Client: The target is Ankyrin, from Piromyces.

Target sequence: MKEGACVDETDTRGYSSLYLAVLNDENEYIKLLALSSSNFKLVDKDGNGLLHIAIKNNNIHALSLLIDCGAEMNIINNDGNSALHLSVIANNKEMVKKLITRGCNREIVNNDGKTAKGIAGLKGYSEVFEMLTNFNITMIGKFILFKKNIWLYIYYN

Starting minibinder: PSYEEVMEMIREKHEELLELLLAEDDEEELFEILEEFGAFAEDMTDGMEEIFMSLPSSPDLEKAADEIMEAIAVALRHLKRVYKRKVEELNS

Consultant: All structures and binding outcomes here are computed predictions, not laboratory measurements.

Client: What does T45V do to the binder?

Consultant: Predicted binding is about the same. On helix 2, valine lies against the target's F143, F146 and K147, as threonine does, and binder A73 gains contact with F146. The hydroxyl seems dispensable, but the starting design remains the template.

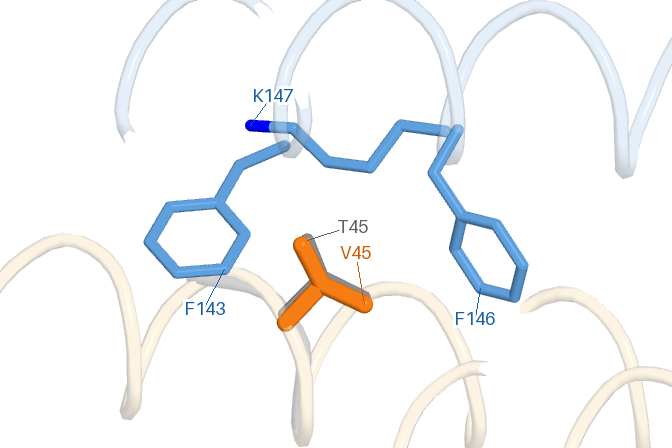
T45V beside target F143, F146 and K147, with the old side chain gray, the new one orange and target residues blue. Here and below, any dashes link polar atoms that lie close in one sampled model; the text follows the consensus of the predictions, so the two can differ.

Client: And M53S, further along that helix?

Consultant: It makes little difference to the prediction. Methionine rests against the target's K97, I100, F135 and I140, whereas serine only grazes that patch. The contacts don't explain why losing this packing costs so little.

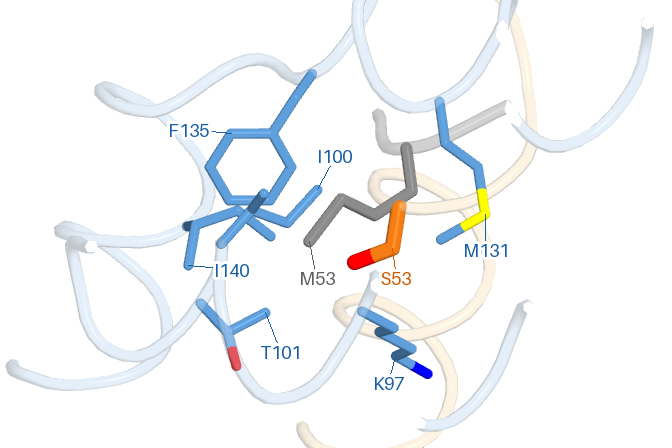
M53S with target K97, I100, T101, M131, F135 and I140.

Client: What about D46N, M53W and M69F together?

Consultant: That variant comes out level in the prediction. N46 trades a salt bridge to target K147 for a hydrogen bond, and W53 adds target M131 to methionine's contacts. On helix 3, F69 keeps target F143 and F146, while binder A65 loses F143. Gains and losses may cancel.

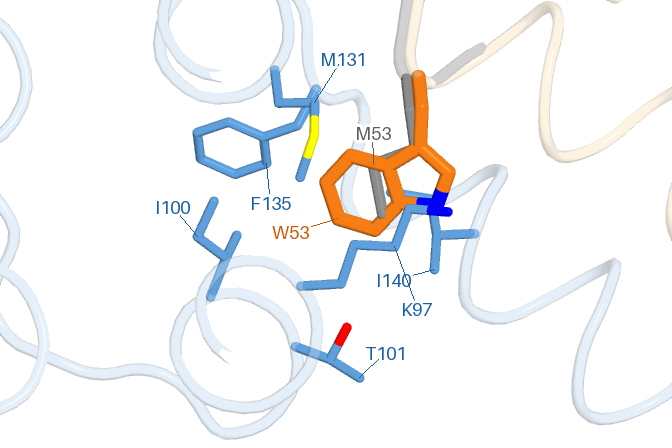
M53W with target K97, I100, T101, M131, F135 and I140.

Client: How does S57N fare, in the loop after helix 2?

Consultant: Predicted binding hardly moves. Asparagine preserves serine's hydrogen bond to target N136, though not its packing, so either small polar residue appears to serve.

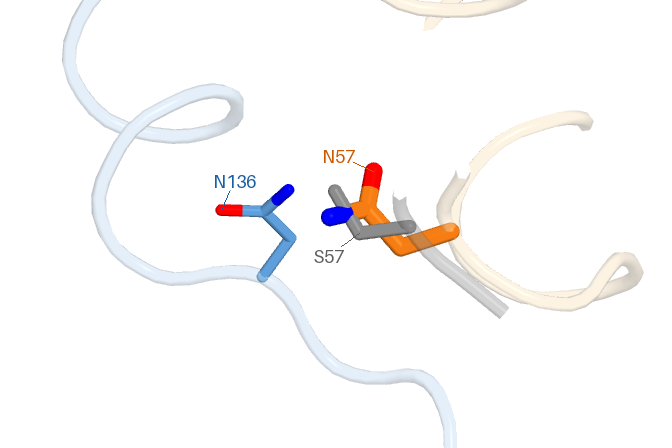
S57N beside target N136.

Client: And S54A?

Consultant: The prediction is essentially unchanged. This helix 2 residue hydrogen bonds to target N134 through its backbone, which alanine does just as well.

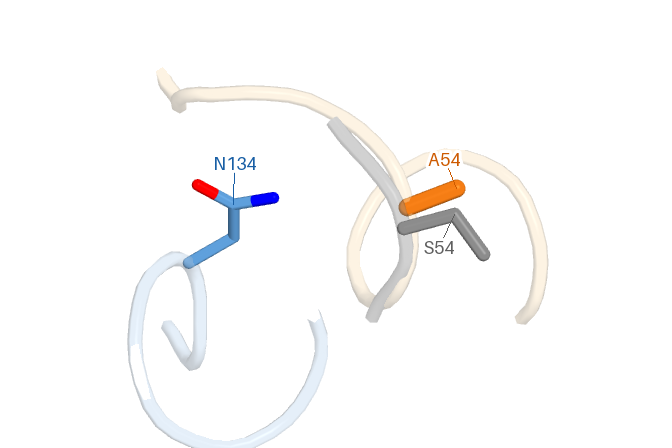
S54A beside target N134.

Client: Suppose H14Q is combined with T45V and M53W.

Consultant: It roughly ties with the template in the prediction. Position 14, on helix 1, has no lasting target contact with either residue, and V45 keeps threonine's partners. W53 gains the target's T101, M131 and I137 but loses F135, and the backbone bond to N134 passes from binder S54 to W53. The wider reach brings no evident benefit here.

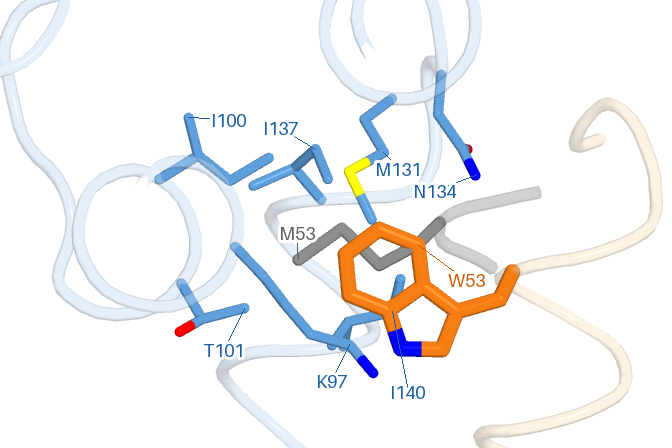
M53W with target K97, I100, T101, M131, N134, I137 and I140.

Client: What happens with L34V, A41L and A73T?

Consultant: Predicted binding holds steady. On helix 2, V34 sits more closely against target I154 than leucine does, while L41 loosens alanine's contact with target I150. On helix 3, T73 only brushes target F146, like alanine. Larger side chains don't necessarily fit more closely.

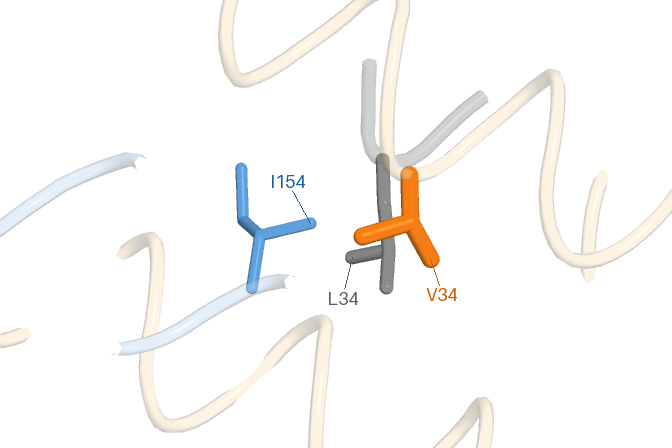
L34V beside target I154.

Client: And F31Y?

Consultant: There is no appreciable change in the prediction. F31, on helix 2, contacts the target's I154 and Y155. Tyrosine keeps only I154, and binder E35 loses its hydrogen bond to Y155, suggesting that this edge of the interface is forgiving.

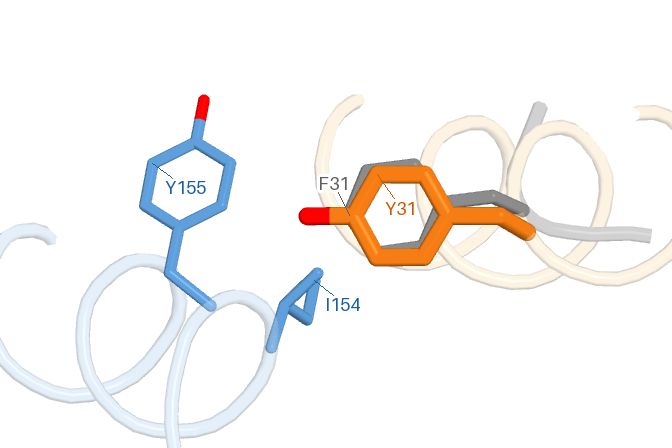
F31Y beside target I154 and Y155.

Client: What does D46E do?

Consultant: It leaves predicted binding much as it is. The longer acid retains the salt bridge to target K147 and also lies along that lysine, while binder E42 gains a hydrogen bond to target W151. The template is still the starting design.

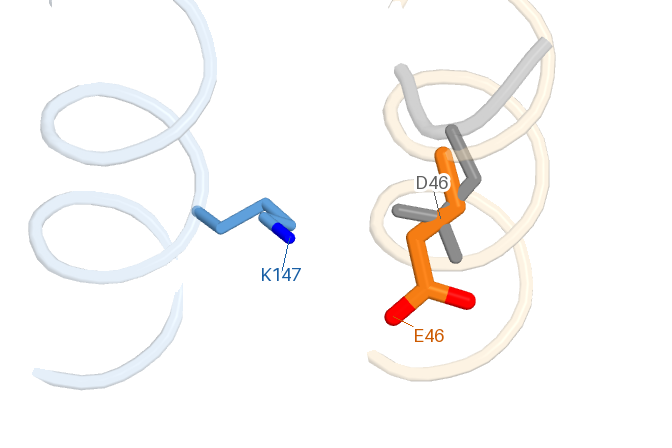
D46E beside target K147.

Client: How about T45V, M53W and S54M?

Consultant: This variant comes out ahead in the prediction and becomes the template, with all three mutations. V45 keeps its partners, and W53 adds the target's T101 and M131 to methionine's contacts. M54 retains the backbone bond to target N134 and reaches E127 and M131, contacts that serine lacks.

Since T45V and M53W change little alongside H14Q, M54 may matter, perhaps by joining W53 in a nonpolar cover over M131. No variant isolates it, though.

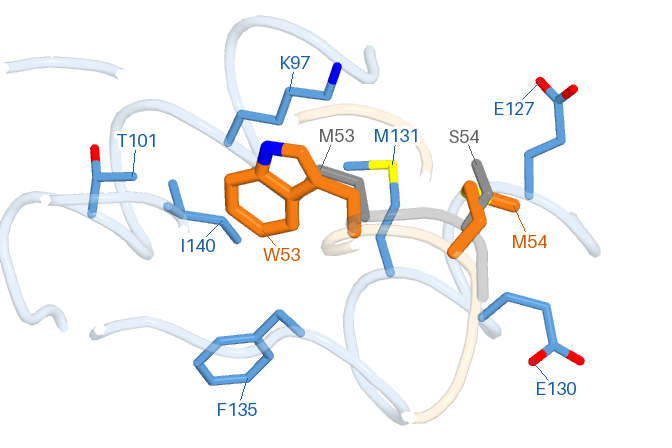
M53W and S54M with target K97, T101, E127, E130, M131, F135 and I140.

Client: What if that template takes S2T, W53M and M54S?

Consultant: Predicted binding is weaker. Position 2, in a loop, stays clear of the target. Restoring M53 gives up target T101, and restoring S54 gives up packing against E127 and M131. This fits W53 and M54 helping as a pair, although S2T changes too.

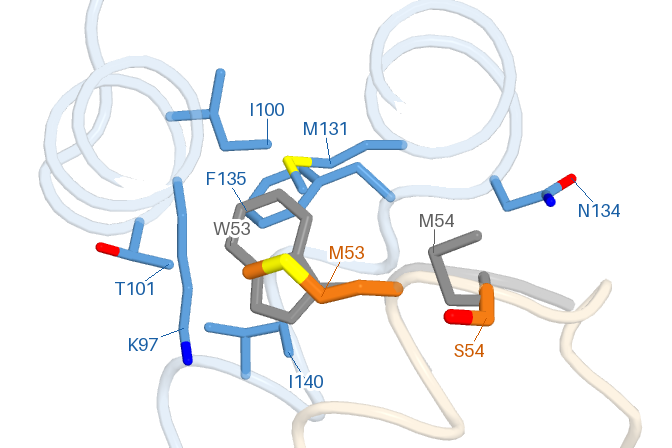
W53M and M54S with target K97, I100, T101, M131, N134, F135 and I140.

Client: And M69F alone?

Consultant: It is predicted to diminish binding. The ring still meets the target's F143 and F146, but binder A65 and A73 lose contact with them, and binder E62 loses its hydrogen bond to N136. A rigid ring may seat helix 3 less snugly than flexible methionine, a cost that the accompanying mutations could mask in the earlier combination.

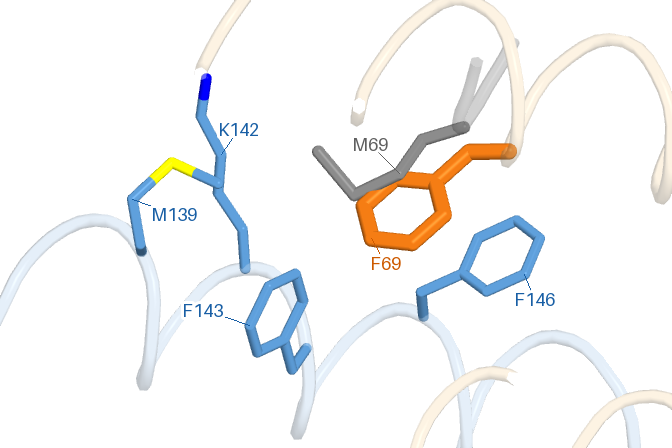
M69F with target M139, K142, F143 and F146.

Client: What about V45M, D66Y and K84Y?

Consultant: That variant falls behind in the prediction. M45 loses target F143. On helix 3, Y66 replaces a salt bridge to target K142 with packing against M139 and K142, while Y84 keeps the bond to target N157's backbone and adds packing. Binder E49 and E50 also lose their salt bridges to K147 and K93. The lost charge pairs may outweigh the new contacts, but no single mutation can be blamed.

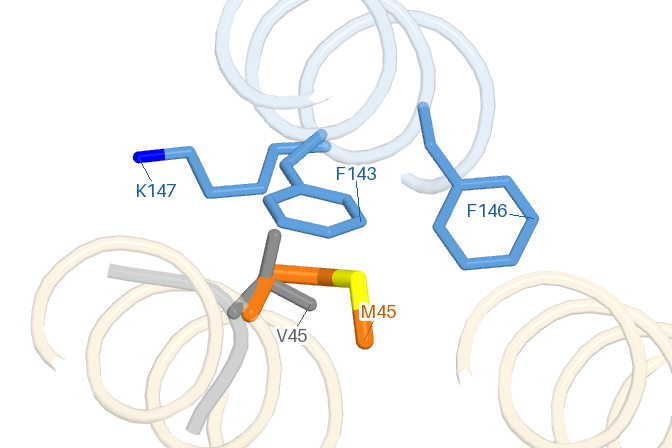
V45M beside target F143, F146 and K147.

Client: How does W53Q compare?

Consultant: It is predicted to weaken binding. Glutamine retains the target's K97 and F135 but loses I100, T101, M131 and I140, and binder E50 loses its salt bridge to K97. A smaller, polar side chain probably covers this largely nonpolar patch poorly. Serine's neutral result is against methionine, in a design without V45 and M54.

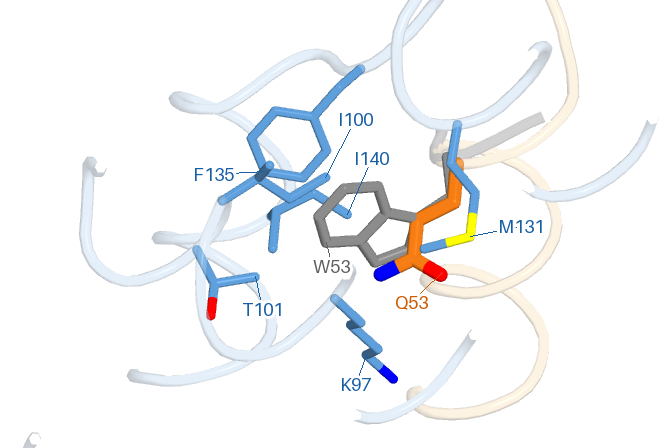
W53Q with target K97, I100, T101, M131, F135 and I140.

Client: And L55Y, in the loop?

Consultant: Predicted binding is much stronger, and this variant becomes the template. The contacts don't explain it: leucine and tyrosine both merely skim target N134, and binder S57 loses its packing against N136. Tyrosine might steady the loop, but that is conjecture.

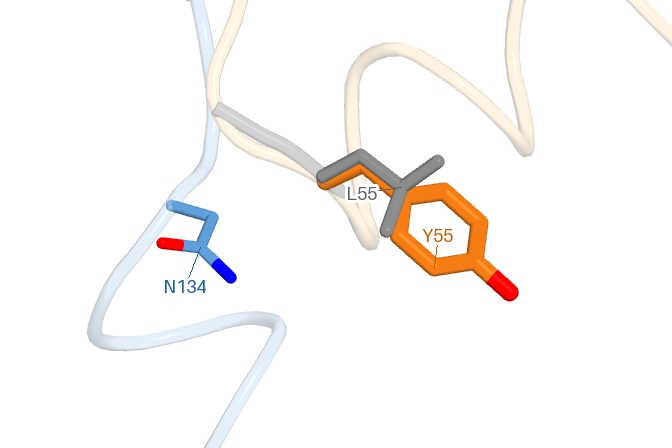
L55Y beside target N134.

Client: What does W53I do there?

Consultant: It comes out far behind in the prediction. Isoleucine keeps the target's K97, M131, F135 and I140 but misses I100 and T101, and binder E50 loses its salt bridge to K93. Being hydrophobic seems insufficient; this template apparently needs tryptophan's broad reach.

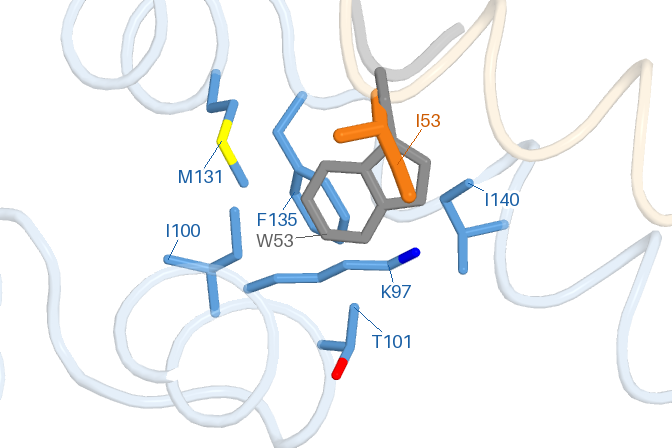
W53I with target K97, I100, T101, M131, F135 and I140.

Client: And E49L, on helix 2?

Consultant: That is predicted to diminish binding sharply. Leucine preserves glutamate's packing against the target's I140 and F143 but cannot form its salt bridge with K147. Binder E50's bridge to K93 goes too. Glutamate probably suits this spot because its carbon chain meets nonpolar residues while its tip pairs with lysine.

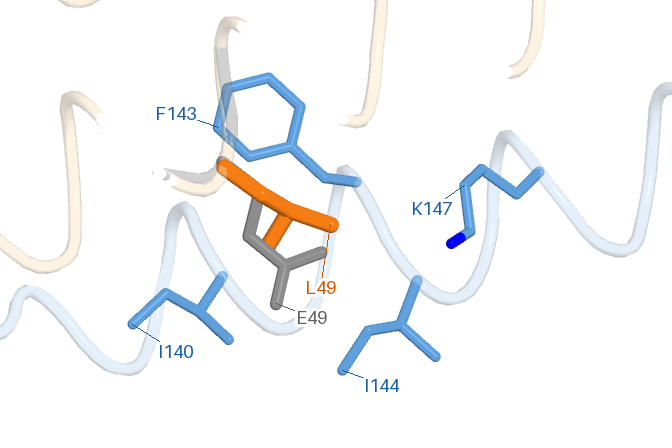
E49L with target I140, F143, I144 and K147.

Client: What about R77H, on helix 3?

Consultant: Predicted binding stays about level. Arginine lies against target Y153, and histidine hydrogen bonds to it instead, apparently an even trade. The template keeps R77.

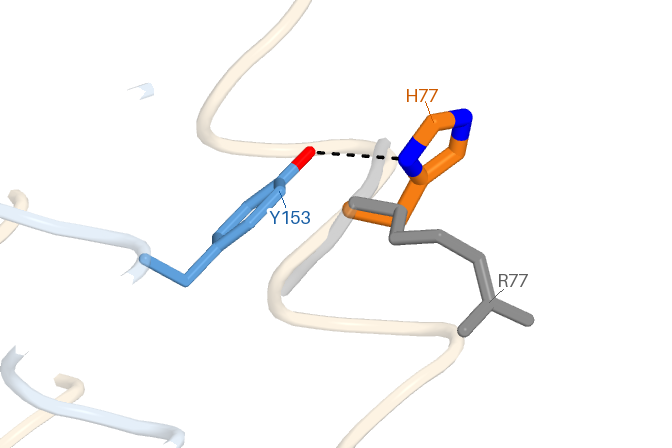
R77H beside target Y153.

Client: Which design is best overall?

Consultant: The one carrying T45V, M53W, S54M and L55Y. Its predicted binding is much stronger than the starting design's, and its interface is modelled with confidence.

Final sequence: PSYEEVMEMIREKHEELLELLLAEDDEEELFEILEEFGAFAEDMVDGMEEIFWMYPSSPDLEKAADEIMEAIAVALRHLKRVYKRKVEELNS

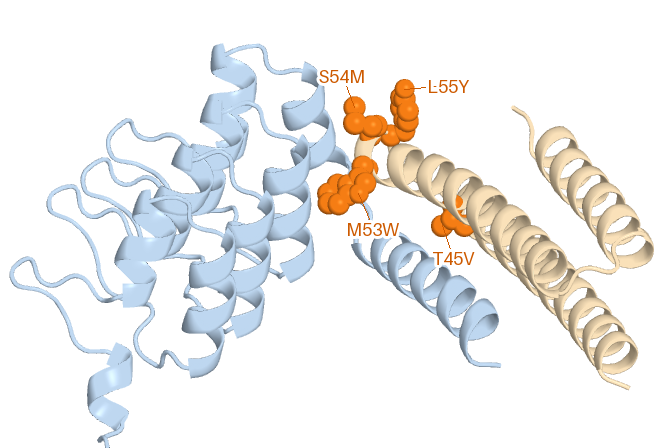
The whole final complex, with the target pale blue, the binder pale orange and side chains that differ from the start as orange spheres.

Client: So what does this target want from a binder?

Consultant: The predictions favor nonpolar packing bordered by acids. Binder helices 2 and 3 cover the target's F143 and F146, with valine or threonine at 45 and methionine at 69, while binder F31 and L76 meet I154. Tryptophan at 53 with methionine at 54 is favored for the patch around target I100, T101 and M131. So is tyrosine at 55, for reasons the contacts leave open.

Binder E49 pairs with target K147, E50 with K93 and K97, and D66 with K142. Of these, only E49 is changed alone, but every variant reported to break an E50 bridge also has weaker predicted binding. Binder positions 31, 46, 57 and 77 tolerate the similar residues tried.

The predictions argue against shrinking W53 in this design, putting phenylalanine at 69, or trading the charge at 49 for a purely hydrophobic side chain.